Fitting a nanobody to a bacterial toxin

A tryptophan, the bulkiest of the amino acids, sits on a helix of this bacterial toxin, in a site that spans helices and neighbouring strands. Our binder is a nanobody, a single antibody domain with three binding loops, CDR1 to CDR3. Every structure and binding effect here is computed, not measured.

The target: MKTVKLTPKASQDLEDIWFYGYHHFGEVQADKYINHISDIFRILGENSIGTPRPELGEYINALPFERHIIYFLQTDTDIIIIRILSQHQDAGRHLNWQ

The starting nanobody: EVQLVESGGGLVQPGGSLRLSCAASGRTVLILAMGWFRQAPGQEREFVALISNIDGSTDYSDSAKGRFTISRDNAKNTVYLQMNSLKPEDTGVYFCAAYRTQYLEDPYWGQGTQVTVSS

Computed backbone of the complex, before any changes:
């Protein structure tokens, strides 16, 4: 089992997603969507899933989920969530994280 | 902003069980982890258990391992602590904590619920 960790940008992405849902659909729907993303994170910690995206960076993987794509790295012990971007965002432009 | 309300405390004999609940309400922030701490009179608040909202992972103090189980009902934003095989040293006020970040800083606290284990 690998531990799931979020980069600061990924944590902000998750909060932005929750806040958007909260304002447009209410607390219940916002929480439901976040809980579904959390289920995916747990699955990532338990299984090797997702699609390699080497054009975005060495060891970058992607996993689509509803209206978003989860971009992540794997180490021996961790899954590191880099970004959670909408499917309409340019991944190359947003993954240039320093 | 979040309001945390603990319940389920009480008086129990050694070897008994209790289930604590902590309901989060009035939320205007995303909560990424929730957990339990306890405090005996004249002592510092000590860690008991934590559950991550990120991946569902759990962590326990040495004194809690094997006897206590933390769980979360995602639909109700409620966390539970099932306490089995209770001992007099488990006596104290049990506080719910909620964290906005994975770094476990600056938690929101509930008011606490008393657990007393004595014969």
């Amino acid at each position: 089992m690998k531990t799931v960790k979020l980069t600061p940008k990924a944590s902000q992405d998750l909060e932005d997603i929750w806040f958007y849902g909260y304002h447009h659909f209410g607390e219940v729907q916002a929480d439901k969507y976040i809980n579904h993303i959390s289920d995916i994170f747990r699955i990532l910690g338990e299984n090797s899933i997702g699609t390699p995206r080497p054009e975005l960076g060495e060891y970058i993987n992607a996993l689509p989920f509803e209206r978003h794509i989860i971009y992540f790295l794997q180490t021996d012990t961790d899954i590191i969530i880099i970004r959670i971007l909408s499917q309409h965002q340019d991944a190359g432009r947003h993954l240039n994280w320093q | 902003e979040v309001q945390l309300v603990e319940s389920g405390g009480g008086l129990v004999q050694p070897g008994g069980s209790l289930r604590l609940s902590c309901a989060a309400s009035g939320r205007t922030v995303l909560i990424l982890a929730m957990g339990w701490f306890r405090q005996a009179p004249g002592q510092e608040r000590e860690f008991v258990a934590l559950i991550s909202n990120i991946d569902g992972s759990t962590d326990y103090s040495d004194s809690a391992k094997g006897r206590f189980t933390i769980s979360r009902d995602n639909a109700k934003n409620t966390v539970y602590l099932q306490m089995n095989s209770l001992k007099p040293e488990d006596t104290g006020v049990y506080f719910c904590a909620a964290y906005r970040t994975q770094y476990l800083e600056d938690p929101y606290w509930g008011q606490g619920t008393q657990v007393t284990v004595s014969s």

Residues are numbered sequentially along each chain, with no antibody scheme. Mutations are always in the binder, and each variant is built on and compared with the baseline, the best design so far.

Is I31L+M34T+N53W likely to harm binding? I31 and M34 in CDR1 have no steady target contact, while N53 in CDR2 makes a backbone hydrogen bond with the target's S38. Yes, the predicted harm is large. No reliable pose emerges, and the three mutations' effects can't be separated.

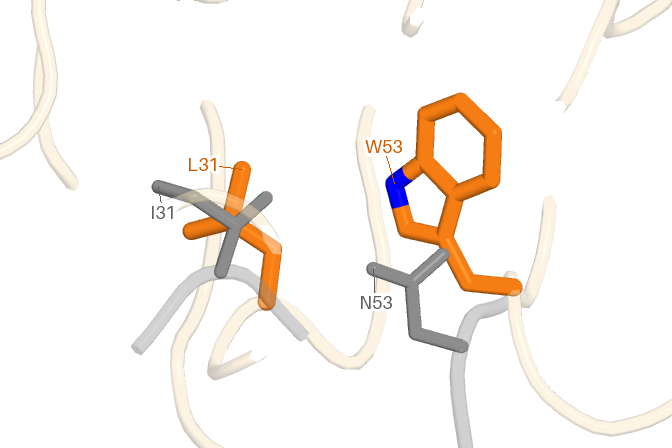
N53W and I31L, with no target residue near enough to draw; close-ups show old side chains in gray, new ones in orange and target residues in blue. Here and below, any dashes link polar atoms that lie close in one sampled model; the text follows the consensus of the predictions, so the two can differ.

Does R27Y help, hurt or do neither? R27 in CDR1 forms salt bridges with the target's E27 and D31. It hurts the prediction badly, leaving the nanobody without a clear placement. Tyrosine has no positive charge, so this baseline may depend on pairing with those acids.

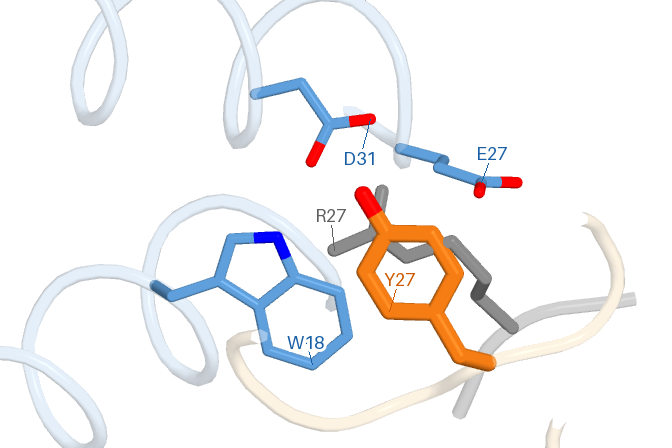
R27Y beside the target's W18, E27 and D31.

Gain, loss or no change from R27T+T28S+L30S? Besides R27's salt bridges, T28 grazes the target's tryptophan, W18, and L30 packs against its L14, E15 and W18. A large predicted loss. The complex is no longer modelled with confidence, perhaps because a charge and a hydrophobic contact go at once.

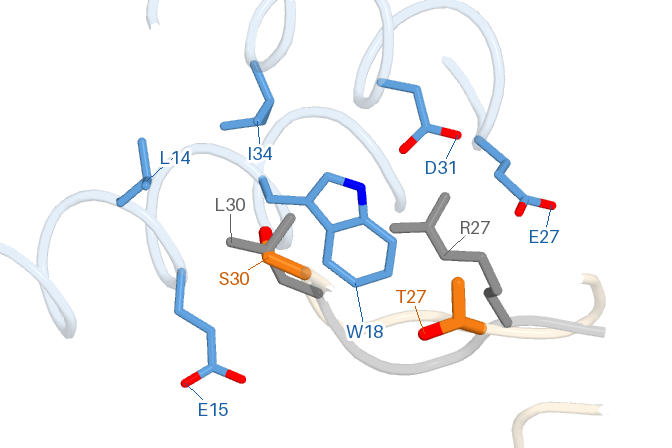
L30S and R27T with the target's L14, E15, W18, E27 and D31.

Should we expect harm from Y103T? This CDR3 tyrosine only brushes the target's L6 and P8. Yes, severe harm, with no dependable pose. Such light contacts don't explain it, though the ring may help shape the loop.

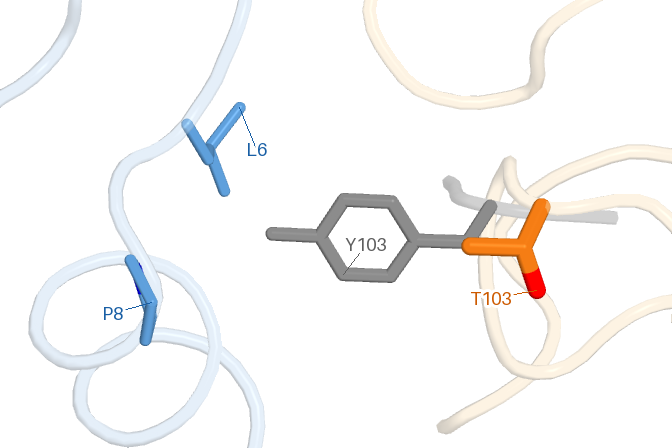
Y103T near the target's L6 and P8.

How does Y99S rate? Y99, also in CDR3, makes no lasting contact with the target. It is predicted to help, and becomes the baseline. Serine makes no steady contact either, but the binder's Q102 gains a hydrogen bond to the backbone of target V4 while losing its packing on L6. Framework residue N74 stops packing on target N35, and N77 loses its hydrogen bond to target D31. The benefit looks indirect, perhaps from letting CDR3 settle differently.

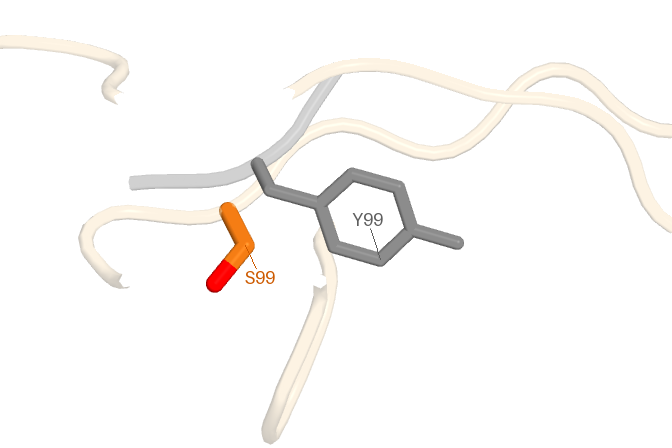
Y99S, with no target residue close enough to draw.

Is R27A+T28A+L32Q a gain, a loss or neither? In CDR1, R27 pairs with the target's E27 and D31, T28 skims its W18, and L32 lightly touches its S11 and L14. A heavy predicted loss, without a convincing pose. Removing the arginine may be enough, although a polar glutamine beside L14 could contribute.

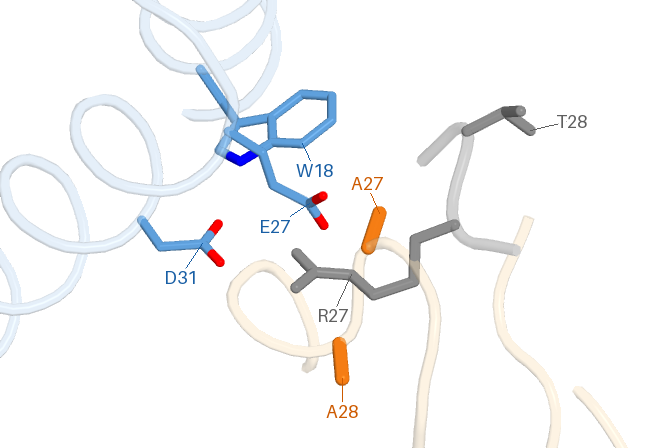
R27A and T28A with the target's W18, E27 and D31.

Is L32F+N53L+Q102N likely to be harmful? L32 just reaches the target's S11 and L14, N53 has its backbone hydrogen bond with S38, and Q102 bonds to the backbone of V4 and L6. No, it is likely beneficial, and all three mutations carry forward. F32 packs on the target's L6 and L14, L53 has no steady contact, and N102 keeps both backbone bonds while adding packing on K5.

The pose also shifts. The binder's R27 trades its salt bridges for packing on target W18, V29 settles against target D31 and I34, and D55 stops packing on target V4. A phenyl ring against two leucines is an appealing explanation, but no mutation can take sole credit.

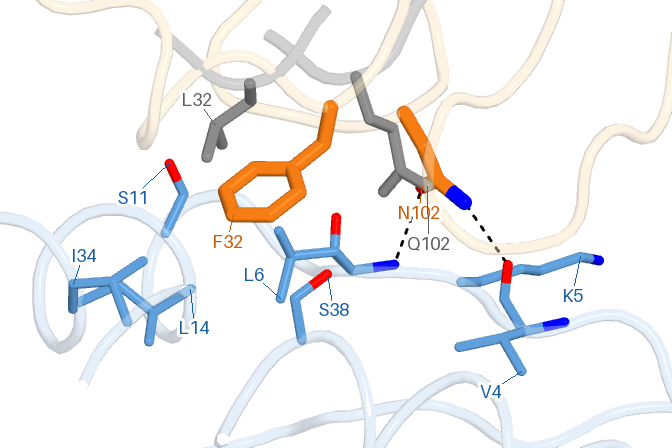
Q102N and L32F among the target's V4, K5, L6, S11 and L14.

Does L30V+I54A+R100A help, hurt or leave things level? L30 now packs on the target's L14, E15, W18 and I34, and I54 in CDR2 on its V4, L6, F41 and R42. R100 in CDR3 has a salt bridge with target E15 and a backbone hydrogen bond with S11. It hurts greatly in the model, which finds no trustworthy pose. Trimming side chains in all three loops probably removes too much interface.

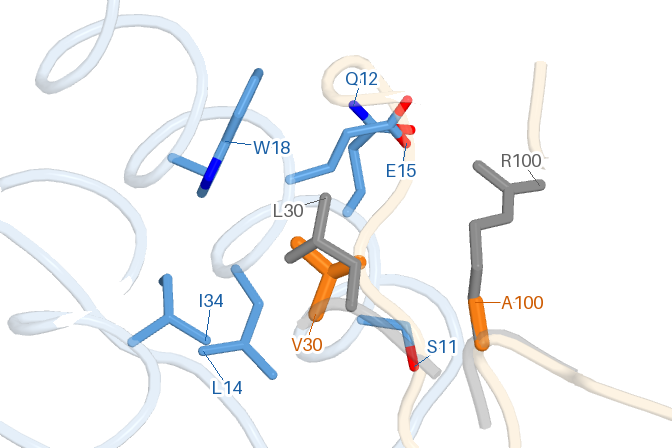
L30V and R100A with the target's S11, L14, E15, W18 and I34.

Gain, loss or no change from V29R? This CDR1 valine rests against the target's W18, D31 and I34. A large predicted loss. Arginine still packs on W18 and D31 and adds salt bridges with target E27 and D31, but the I34 contact goes, as does binder R27's packing on W18. A compact fit seems to matter more here than charge pairing.

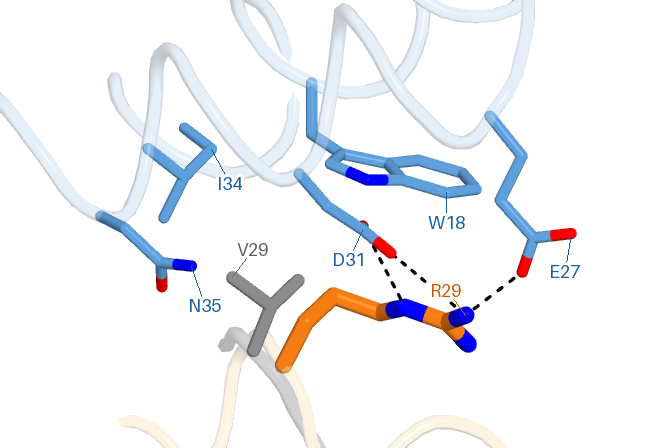
V29R among the target's W18, E27, D31 and I34.

Is L30F likely to damage binding? The leucine lies against the target's L14, E15, W18 and I34. Yes, it is predicted to be far worse. Phenylalanine keeps E15 and W18 but loses L14 and I34, suggesting that a flat ring can't sit where leucine does.

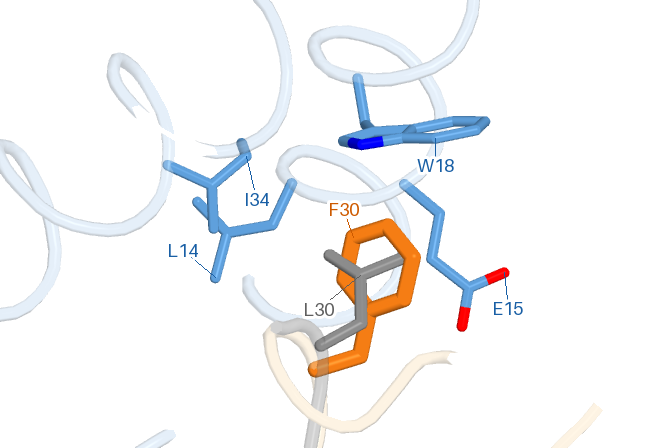
L30F with the target's L14, E15, W18 and I34.

How does L30I+N102D+Y103W rate? L30 has those same partners, N102 bonds to the backbone of target V4 and L6 and packs on K5, and Y103 grazes L6. It hurts the prediction sharply, and no firm pose is found. Aspartate lacks asparagine's hydrogen-bond donor, but either of the other changes in shape could also be responsible.

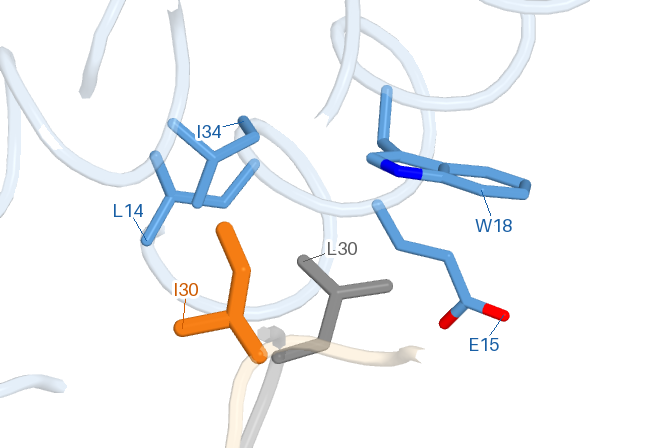
L30I with the target's L14, E15, W18 and I34.

Is L30V on its own a gain, a loss or neither? It shortens the side chain touching the target's L14, E15, W18 and I34 by one carbon. A large predicted loss, with the placement left uncertain. Both a smaller and a larger hydrophobic residue fare badly, so leucine's particular shape probably matters.

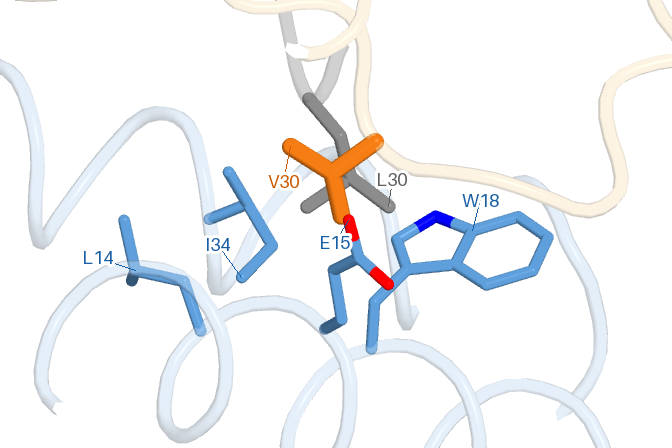
L30V with the target's L14, E15, W18 and I34.

Would E105T be expected to do harm? E105 in CDR3 makes only glancing contact with the target's P8. Yes, it is predicted to be plainly worse, though not drastically. Threonine has no steady contact, and the binder's T101 also loses its packing on P8. The longer glutamate may help hold the loop there.

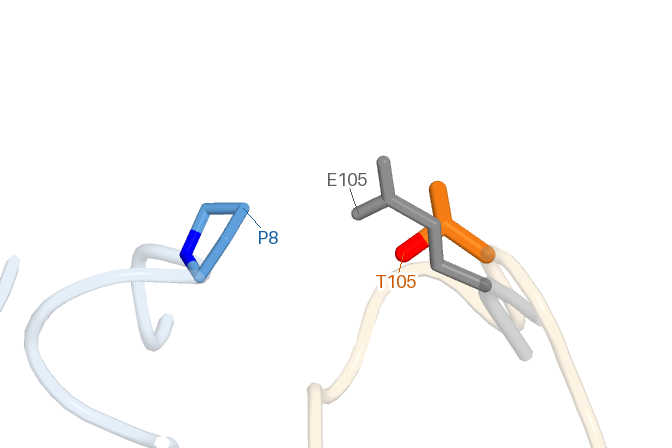
E105T near the target's P8.

Does L30M+D55G+Y103G help, hurt or do neither? L30 fills its spot by the target's W18, D55 in CDR2 hydrogen-bonds to the backbone of target V4, and Y103 brushes target L6. It is predicted to hurt badly, yielding no credible pose. The glycines may loosen two loops, but their effect can't be told apart from the methionine's.

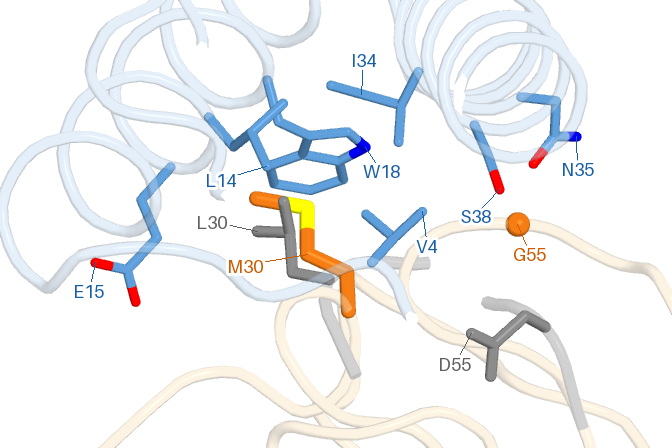
L30M and D55G with the target's V4, L14, E15, W18 and I34.

Gain, loss or no change from V29K? Again the valine starts against the target's W18, D31 and I34. A large predicted loss. Lysine keeps only the packing on D31. Like arginine, it seems too long and polar for this spot, despite the nearby acid.

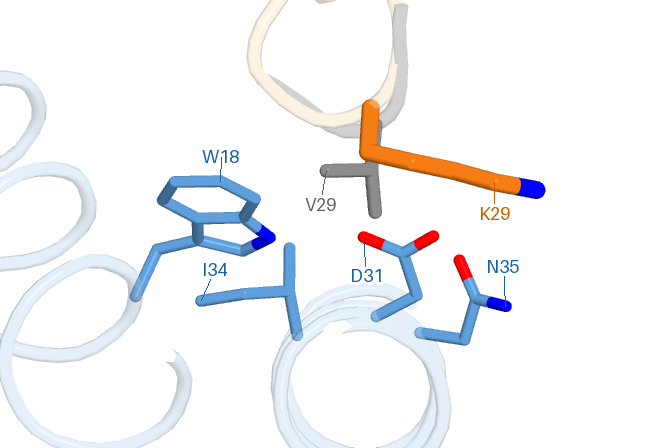
V29K beside the target's W18, D31 and I34.

Is T101N likely to be harmful? T101 in CDR3 packs on the target's P8. No, it is likely beneficial, and becomes the baseline. Asparagine packs on both T7 and P8 of the target. The binder's N102 gives up its bond to target V4 but gains a backbone-to-backbone hydrogen bond with L6, and both N102 and Y103 now pack on L6. The loop appears to lie more snugly along the target's strand.

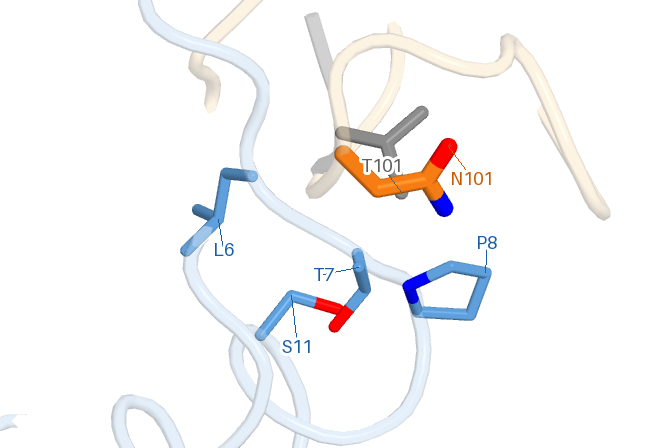
T101N with the target's L6, T7, P8 and S11.

How does Y103V rate? The tyrosine now lies across the target's K5, L6 and T7. It hurts the prediction greatly. Valine makes no steady contact, N101 loses target P8, and N102 loses its packing and backbone-to-backbone bond with L6. N102 regains its bond to target V4 and I54 packs on L6, without making up the difference. As with threonine, a short side chain seems unable to support the loop.

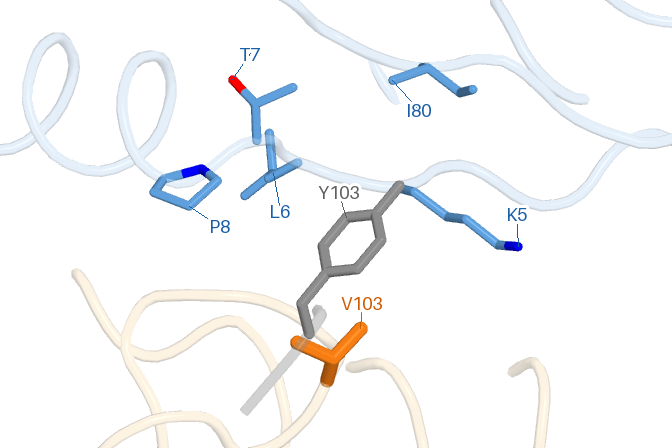
Y103V with the target's K5, L6, T7 and P8.

Is V29F a gain, a loss or neither? It puts an aromatic ring where valine meets the target's W18, D31 and I34. A large predicted loss, with no well-defined pose. Every larger residue tried here does poorly, which suggests limited room.

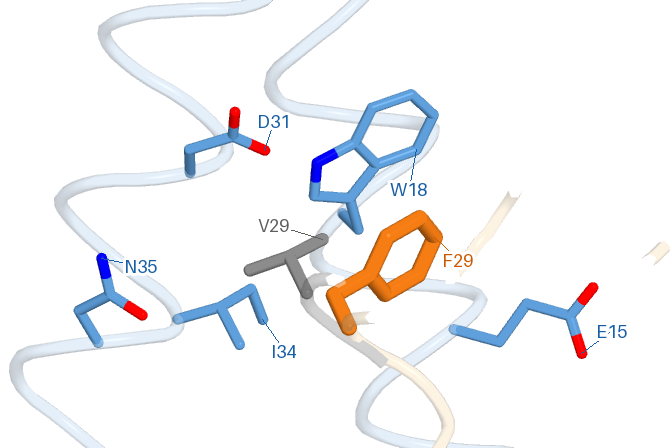
V29F among the target's W18, D31 and I34.

The best design carries L32F+N53L+Y99S+T101N+Q102N. It is predicted to bind far better than the start, with a confidently modelled interface.

Its sequence: EVQLVESGGGLVQPGGSLRLSCAASGRTVLIFAMGWFRQAPGQEREFVALISLIDGSTDYSDSAKGRFTISRDNAKNTVYLQMNSLKPEDTGVYFCAASRNNYLEDPYWGQGTQVTVSS

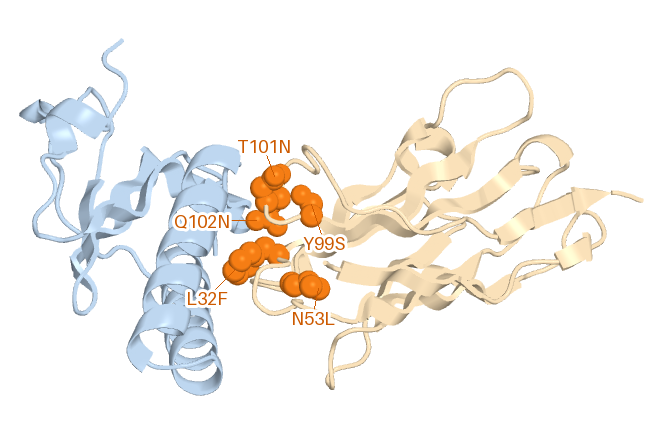
The final complex, with the target pale blue, the binder pale orange and the side chains that differ from the start as orange spheres.

The predictions favor a closely fitted CDR1 on the target's helices: compact valine at 29 against W18 and I34, and leucine at 30 against L14, E15, W18 and I34. Arginine at 27 ends up packing on target W18 and F19, and phenylalanine at 32 covers target L6 and L14, though it is never tested alone.

Along the target's stretch from K5 to P8, they favor asparagines at binder positions 101 and 102, tyrosine at 103 and glutamate at 105, with a small serine at 99. The binder's I54 packs on target V4, F41 and R42, D55 bonds to the V4 backbone, and R100 pairs with target E15, although these three are only changed in combination.

The changes to avoid, by these predictions, are bulky or long charged residues at 29, substitutes for leucine at 30, loss of the arginine at 27, and short side chains at 103 or 105. On this target, modelled fit seems to count for more than extra salt bridges.